Design review of an antibody Fv against a Streptomyces acyl carrier protein

The target is an acyl carrier protein from Streptomyces, one of a family of small helical proteins that shuttle growing acyl chains between enzymes.

Target sequence: MIVGLIQDRIPGISAERPLSGETDLWDSGMDSLSSVSVIVAVEEEYDVEFPDELLTREVFSSAAAIAAAVRTLL

Starting design: VH: EVQLQQSGPELVKPGASVKISCKASGYTFTNYIMHWVKQSHGKSLEWVGYTMSDENFTGYNQKFKSKATLTLDNSSRTAYMELRSLTSEDSAVYYCVRTDYTRGTYKPIYWGQGTTLTVSS VL: DIKMTQSPSSMYASLGERVTITCKASQGILGFLSWFQQKPGKSPKTLIYRASNLLDGVPSRFSGSGSGQDYSLTISSLEYEDMGIYYCLQSLSTPDTFGAGTKLELK

Backbone model:
Amino acid sequence: MIVGLIQDRIPGISAERPLSGETDLWDSGMDSLSSVSVIVAVEEEYDVEFPDELLTREVFSSAAAIAAAVRTLL
Amino acid sequence: EVQLQQSGPELVKPGASVKISCKASGYTFTNYIMHWVKQSHGKSLEWVGYTMSDENFTGYNQKFKSKATLTLDNSSRTAYMELRSLTSEDSAVYYCVRTDYTRGTYKPIYWGQGTTLTVSS
Amino acid sequence: DIKMTQSPSSMYASLGERVTITCKASQGILGFLSWFQQKPGKSPKTLIYRASNLLDGVPSRFSGSGSGQDYSLTISSLEYEDMGIYYCLQSLSTPDTFGAGTKLELK
Repeated sequence: MIVGLIQDRIPGISAERPLSGETDLWDSGMDSLSSVSVIVAVEEEYDVEFPDELLTREVFSSAAAIAAAVRTLL
Repeated sequence: EVQLQQSGPELVKPGASVKISCKASGYTFTNYIMHWVKQSHGKSLEWVGYTMSDENFTGYNQKFKSKATLTLDNSSRTAYMELRSLTSEDSAVYYCVRTDYTRGTYKPIYWGQGTTLTVSS
Repeated sequence: DIKMTQSPSSMYASLGERVTITCKASQGILGFLSWFQQKPGKSPKTLIYRASNLLDGVPSRFSGSGSGQDYSLTISSLEYEDMGIYYCLQSLSTPDTFGAGTKLELK
């Protein structure tokens, strides 16, 4: 589950502020280091490799946006 | 092997709605994407949209966003496409297409048998 | 939307002949292209995904190749059961879009 993969990797997300599909990840404290952690976790879970064209701020803005990109790669 | 069984043919009047079902049987992975495809009168194919089973993420071809509603019932292994405000332009064969995914590169893809919709005044 | 231009629209071929069908995308699609076969009165059957990966149960005489905008499906030695219509589909950019099809008939 994409939400579960992100929950532990973003500083501003916690049990007190749980992640939804539409939660903006950059506004929640994702940065360049945590975004790489999220990318690797998603690639490993779904056994996909994001092309450079999909490694964008917009694709990684929310769990729903990441899910849309994963659908493309599956 | 997974098989997709779609609901039977529909003959409906303009302005009505119809709900087409697509049920998976046999061994299935729990993680999948269900797509819907429209085939108009033995020719052009158009992608309608998808539902991803994980968290029910749904995406639409904008052309169909006001026409179709895609839903998924994981407990019954059934996907649904509701088409509303039907016109003769909606007459087509509609397919569900399921992509199962797991860890690894294996990606089984299954097509339903199709549901013929005829909208006739 | 990405336009898929498929050619030829139809062709005749003899048993044992090598057959090649092409699809050209209006922009690069990074190999996110699938090939389907549809026989008369039947639902489509996926043959190849990600440009070159054969699905299980698809005969090895089928192969796919290409990159960028240009993709092809090859049948190395045509068999009677290969008659039908072949479609390509790009899945990189929403909405997913299909080619118009290539009808393959026995000569």

The site centers on the target's C-terminal stretch, A63 to L74, where alanines and leucines surround the charged R71. Beside it lie the target's N-terminal residues M1 to V3 and an acidic patch around Y46 and D47. Antibody residues are labeled heavy or light, and numbering is sequential along each chain. All structures and outcomes here are computed rather than measured, so real binding may differ.

1. Heavy Y101N replaces a CDR-H3 tyrosine that rests on target Y46 and L74. The mutant is inferior by the score, and the starting design remains the current lead. The asparagine cannot be placed reliably, but a small polar side chain is probably a poor substitute for a ring against these hydrophobic neighbors.

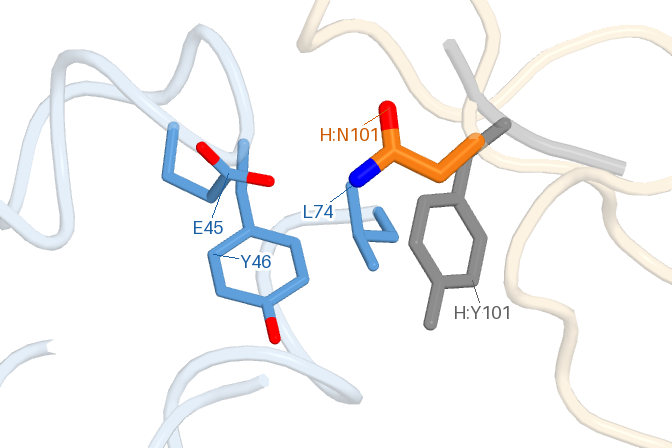
Heavy Y101N is laid onto the earlier design's pose, with the old side chain in gray, the new one in orange and target E45, Y46 and L74 in blue. These views use one predicted model apiece and draw its polar contacts as dashes; only those that persist from model to model count as bonds in the text.

2. Heavy F57I changes a CDR-H2 ring that lies against target G21, A63, A64 and A67. Predicted binding is improved, and the mutant becomes the current lead. The isoleucine only grazes the three alanines, so its own contacts do not explain the gain. The interface may settle better around a smaller residue: heavy E55 gains a hydrogen bond to target Y46 and heavy R103 meets target E45, although heavy E55 loses its bond to the target V3 backbone and heavy W47 leaves target R71.

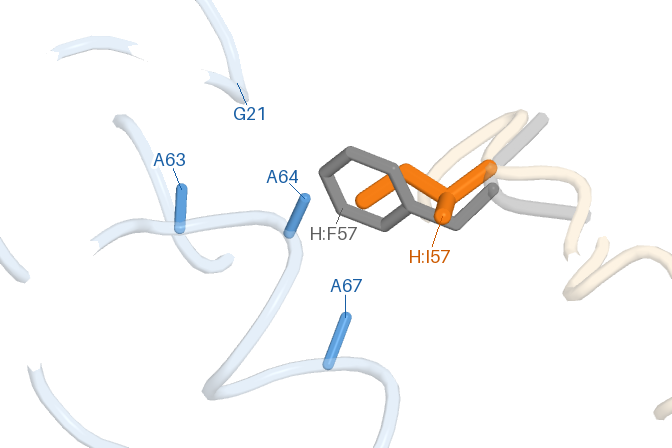
Heavy F57I is shown with target G21, A63, A64 and A67.

3. Light S91K alters a CDR-L3 serine in faint contact with target R71 and T72. It is predicted to be very harmful. The mutant has no dependable pose, so there are no contacts to explain the loss.

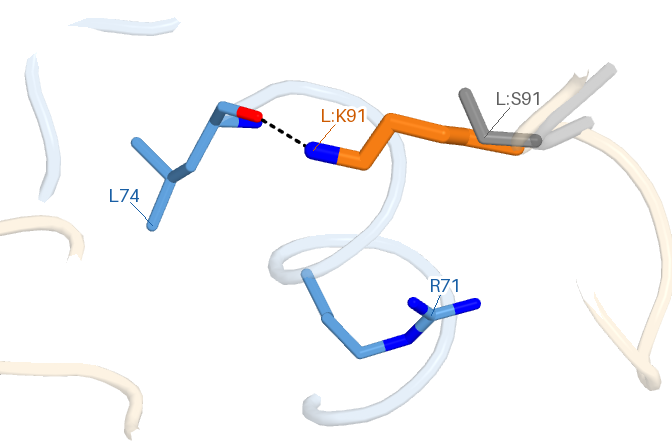
Light S91K is shown with target R71 and L74.

4. Heavy H35D+E55D changes a CDR-H1 histidine that just reaches target R71, along with a CDR-H2 glutamate that lies on target M1 and I2 and hydrogen bonds to Y46 and the I2 backbone. The pair is predicted to stabilize the complex greatly, and both mutations are carried forward. Heavy D35 forms a salt bridge with target R71, against which heavy W47 packs again. Heavy D55 keeps the N-terminal contacts but loses target Y46, while heavy R103 moves its salt bridge from target E45 to D47. Giving target R71 another acidic partner is a plausible source of the gain, though neither mutation is tested alone.

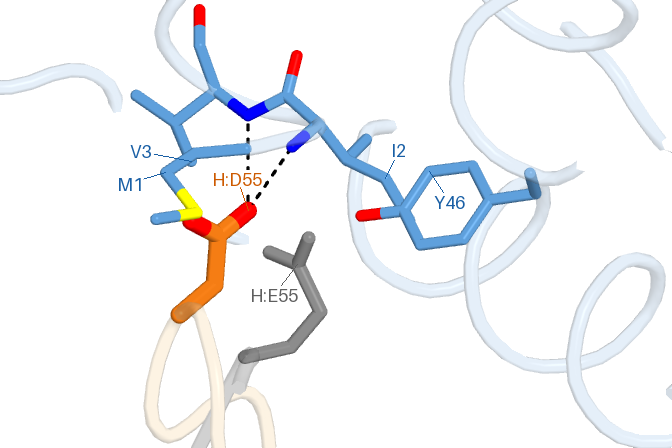
Heavy E55D is shown with target M1, I2, V3 and Y46.

5. Heavy Y101V + light F32L replaces two rings, the first on target Y46 and L74 and the second, in CDR-L1, on target T72 and L73. Predicted binding is reduced. Both new side chains keep the same partners, but hydrogen bonds from heavy D54 to target Y46 and from the light S91 backbone to target T72 disappear, with heavy D54 turning to the target M1 backbone. The smaller residues may cover the surface less fully.

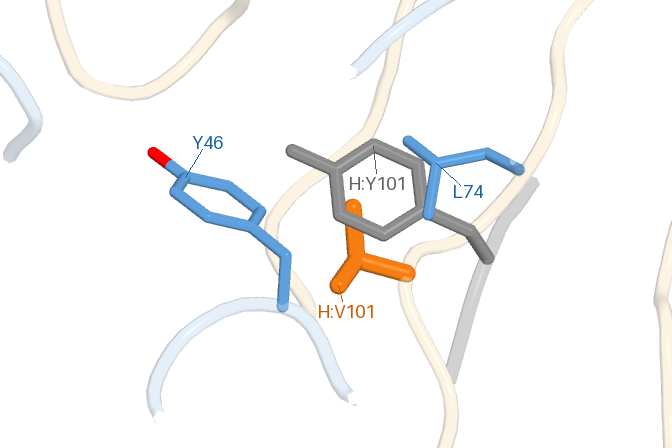
Heavy Y101V is shown with target Y46 and L74.

6. Heavy D55A+G104R changes the aspartate that touches target M1 and I2 and bonds to the I2 backbone, and a CDR-H3 glycine whose backbone bonds to target D47. The mutant is far inferior by the score. The alanine makes only glancing contacts, the arginine finds no lasting partner, and heavy D54 ends up near the like charge of target E45. Losing both hydrogen bonds probably matters, but the cost cannot be divided between the mutations.

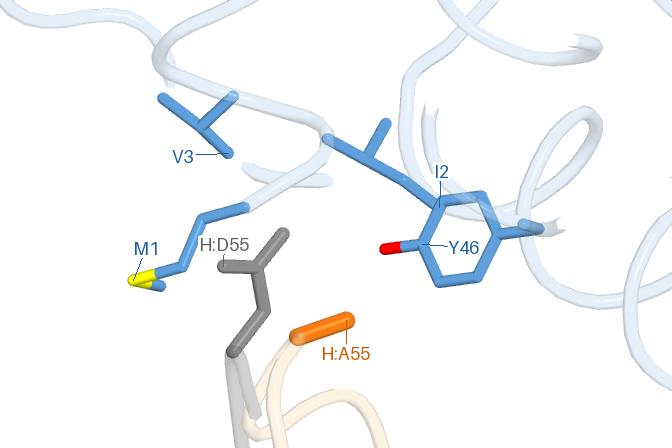
Heavy D55A is shown with target M1, I2, V3 and Y46.

7. Heavy Y101K + light F32Y varies the tyrosine on target Y46 and L74 and the phenylalanine on target T72 and L73. The combination is predicted to destabilize the complex severely. Heavy K101 merely brushes target E45, Y46 and D47, forming no salt bridge. Light Y32 keeps both partners, but light R50 loses its bond to the target L73 backbone. Lost aromatic packing at heavy 101 is a likely contributor, and the added hydroxyl at light 32 may also play a part.

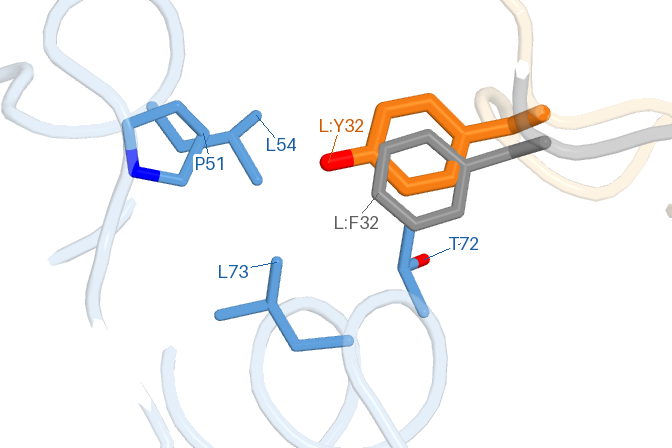
Light F32Y is shown with target P51, L54, T72 and L73.

8. Heavy G104N + light F32L alters the glycine bonded through its backbone to target D47 and the ring on target T72 and L73. Predicted binding is sharply reduced. The asparagine holds no steady contact, the leucine reaches only target T72, and light S91 loses its backbone bond to that residue. Glycine may allow a loop shape that other residues resist, although the accompanying mutation leaves this uncertain.

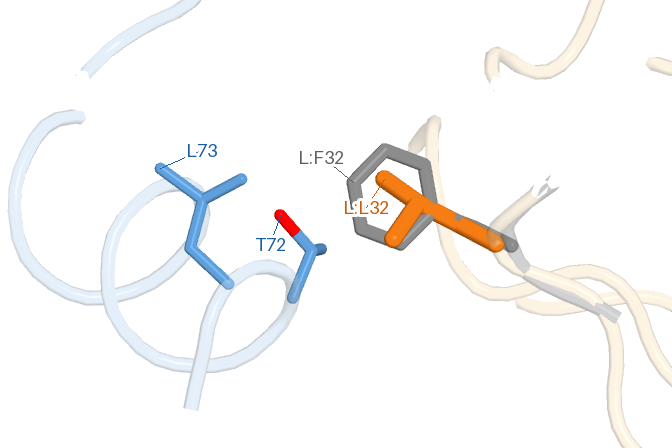
Light F32L is shown with target T72 and L73.

9. Heavy G104K + light L30Y changes the same glycine, with its bond to target D47, and a CDR-L1 leucine resting on target E53. The pair is predicted to be very harmful. Neither new residue can be positioned with confidence. The result fits a preference for glycine at heavy 104, but the bulkier residue at light 30 could also be responsible.

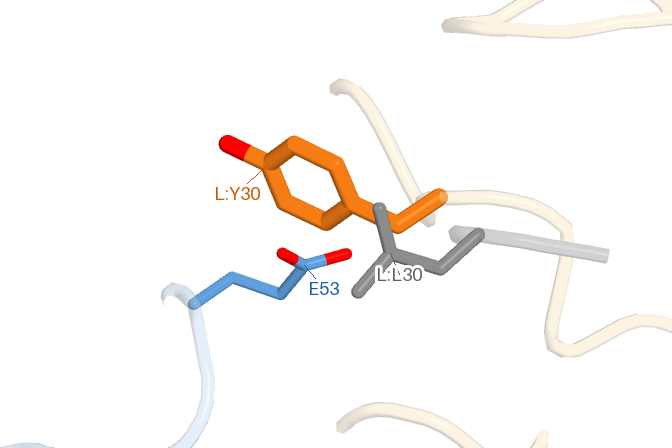
Light L30Y is shown with target E53.

10. Heavy Y50F removes the hydroxyl from a CDR-H2 tyrosine that lies against target R71 and hydrogen bonds to the A68 backbone. The mutant is superior by the score and becomes the current lead. The ring now covers target A67, A68 and R71. Heavy I57 adds contacts with target V3 and A64, and heavy K65 forms a salt bridge with target E22, while heavy M52 leaves target I2. Close nonpolar packing on this alanine-rich helix appears to be worth more than the hydrogen bond.

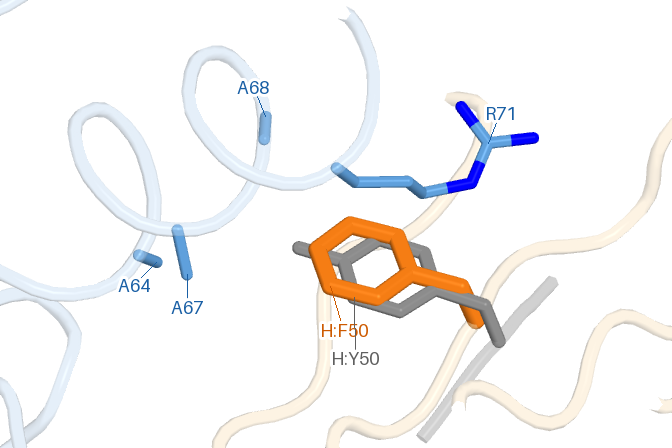
Heavy Y50F is shown with target A64, A67, A68 and R71.

11. Heavy F50L exchanges that ring on target A67, A68 and R71 for a branched side chain. Predicted binding is greatly reduced. The leucine touches only target A68, and new packing by heavy D35 and M52 does not compensate. Hydrophobicity alone seems insufficient here, since it probably takes a broad, flat ring to span both the alanines and the arginine.

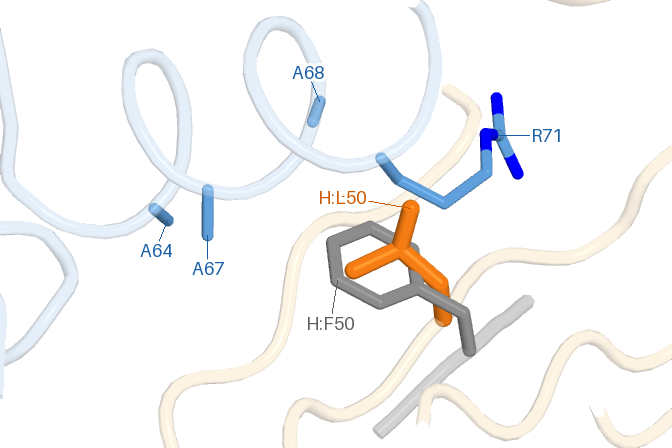
Heavy F50L is shown with target A64, A67, A68 and R71.

12. Heavy Y101V, this time alone, replaces the tyrosine on target Y46 and L74. It is predicted to destabilize the complex. The valine retains target L74 but no longer reaches Y46, which suggests that the ring's size lets it engage both well. This mutation may therefore explain at least part of the loss in mutant 5.

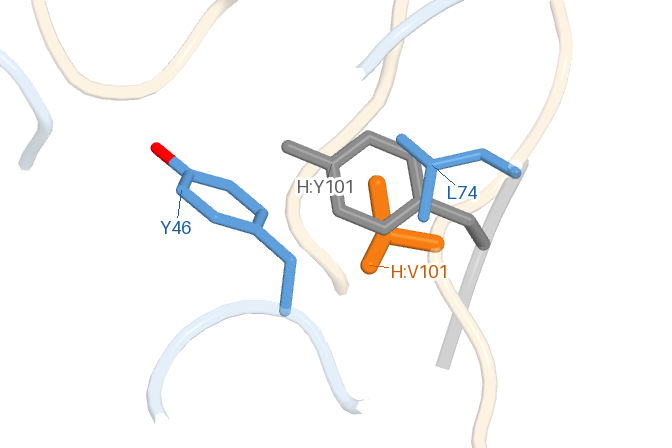
Heavy Y101V is shown beside target Y46 and L74.

13. Heavy D54E lengthens a CDR-H2 acid that touches and hydrogen bonds to target Y46. Predicted binding is essentially unchanged, and the current lead keeps its aspartate. The glutamate preserves the hydrogen bond and adds packing and a backbone bond at target M1, but it also approaches target E45. Repulsion between the acids may cancel the benefit.

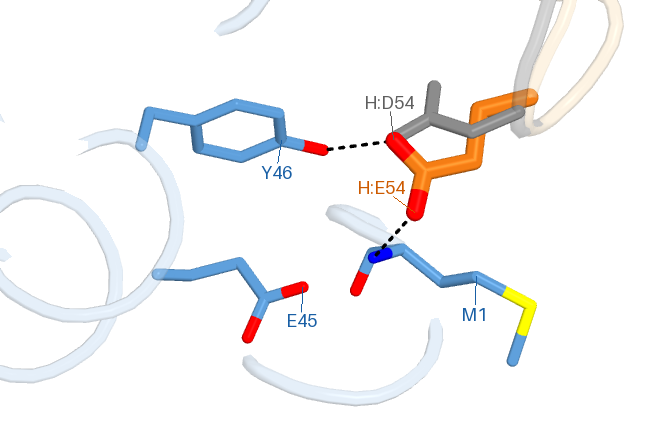
Heavy D54E is shown with target M1, E45 and Y46.

14. Heavy R103K changes a CDR-H3 arginine that bonds to the backbone of target E44 and E45 and leans on D47. It is predicted to be harmless, but offers no clear gain and is not kept. The lysine retains the contacts with target E44 and D47, so either long, positive side chain seems to suit this acidic patch.

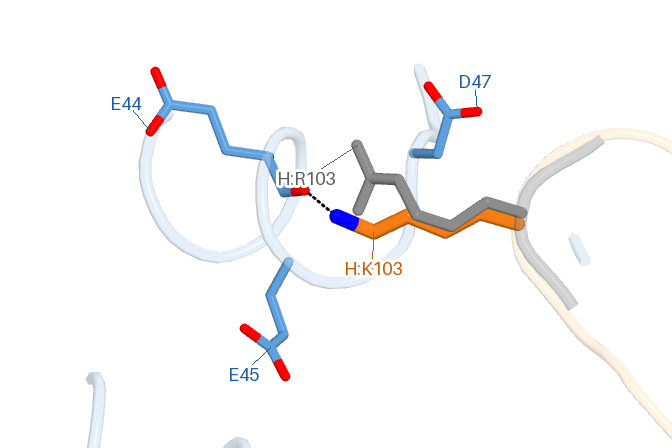
Heavy R103K is shown with target E44, E45 and D47.

15. Heavy I57F+K107W restores the ring in place of an isoleucine now touching target I2, V3, A63, A64 and A67, and replaces a CDR-H3 lysine that lies along target L74 and bonds to its backbone. The mutant is far inferior by the score. Heavy F57 gains target G21 but loses I2 and A64, and the tryptophan scarcely meets target L74. Heavy F50 also loses target A67, and the salt bridge from heavy K65 to target E22 breaks. Mutant 2 suggests that the reversion is costly, and losing the lysine's hold on the target's C-terminus may add to that.

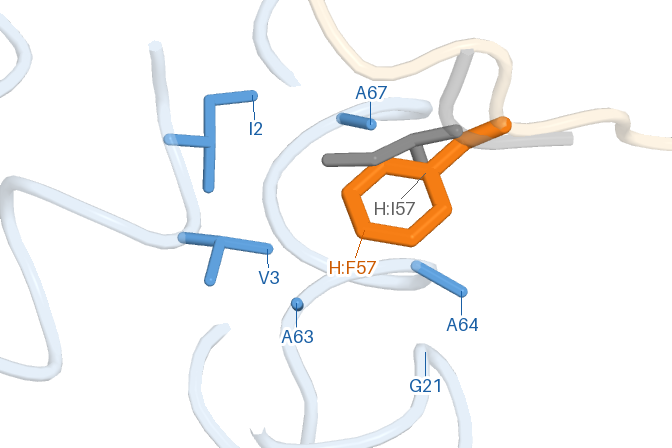
Heavy I57F is shown with target I2, V3, G21, A63, A64 and A67.

16. Heavy D55F replaces the aspartate that touches target M1 and hydrogen bonds to the backbone of I2 and V3. It is predicted to destabilize the complex strongly. The ring contacts all three residues but cannot make those bonds, and heavy I57 loses target I2. Despite its hydrophobic side chains, the target's N-terminus seems to favor a carboxylate, probably because the start of a helix exposes backbone NH groups.

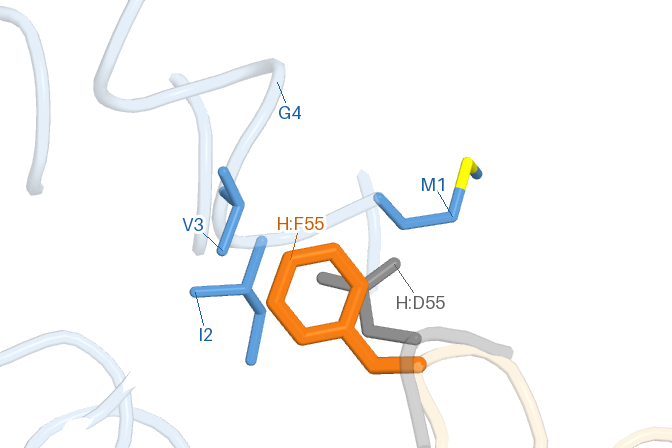
Heavy D55F is shown with target M1, I2, V3 and G4.

17. Light F32R puts a charged residue in place of the ring on target T72 and L73. It is predicted to be harmful. The arginine touches target L73 and bonds to the T72 backbone, while light S91 loses its own bond to target T72. Trading one hydrogen bond for another apparently does not repay the loss of the ring.

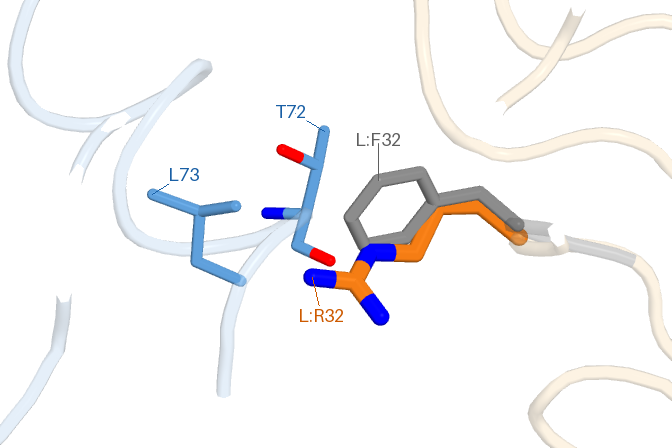
Light F32R is shown with target T72 and L73.

18. Heavy G59A + light S91R changes a CDR-H2 glycine with no consistent target contact and the serine whose backbone bonds to target T72. Predicted binding is improved, and both mutations enter the current lead. The alanine lightly touches target A64. Light R91 keeps the backbone bond and lies against target R71 and T72, while light L30 loses target P51. The added packing may outweigh repulsion between the two arginines, but neither mutation can be credited alone. The contacts do not reveal why lysine at light 91 fares so differently on an earlier lead.

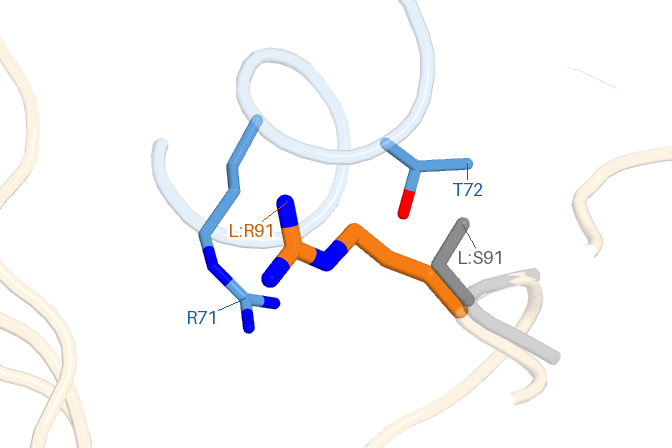
Light S91R is shown with target R71 and T72.

The best design overall is mutant 18, which carries heavy H35D+Y50F+E55D+F57I+G59A and light S91R. It is far superior to the starting design by the score, and its interface is predicted with confidence.

Final design: VH: EVQLQQSGPELVKPGASVKISCKASGYTFTNYIMDWVKQSHGKSLEWVGFTMSDDNITAYNQKFKSKATLTLDNSSRTAYMELRSLTSEDSAVYYCVRTDYTRGTYKPIYWGQGTTLTVSS VL: DIKMTQSPSSMYASLGERVTITCKASQGILGFLSWFQQKPGKSPKTLIYRASNLLDGVPSRFSGSGSGQDYSLTISSLEYEDMGIYYCLQRLSTPDTFGAGTKLELK

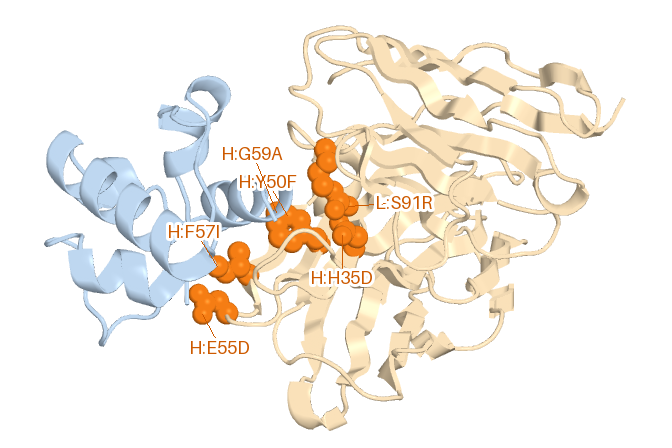
The whole final complex is shown with the target in pale blue, the antibody in pale orange and the side chains that differ from the start as orange spheres.

The predictions favor a binder that surrounds target R71 with acids at heavy 35 and light 96 and with nonpolar packing from heavy I33, W47 and F50. Along the adjoining alanines, they prefer phenylalanine at heavy 50 and isoleucine at heavy 57. They also favor aspartate at heavy 55 for the target's N-terminal backbone, tyrosine at heavy 101 across target Y46 and L74, and phenylalanine at light 32 on target T72 and L73. Heavy 54 accepts either acid, and heavy 103 accepts arginine or lysine. Heavy A59 and light R91 are supported only as a pair.

The predictions argue against replacing the rings at heavy 50, heavy 101 and light 32 with smaller or charged residues, giving up the hydrogen bonds at heavy 55 for hydrophobic contact, or placing lysine at light 91. They also lean toward leaving heavy G104 and K107 alone, although that evidence comes only from double mutants.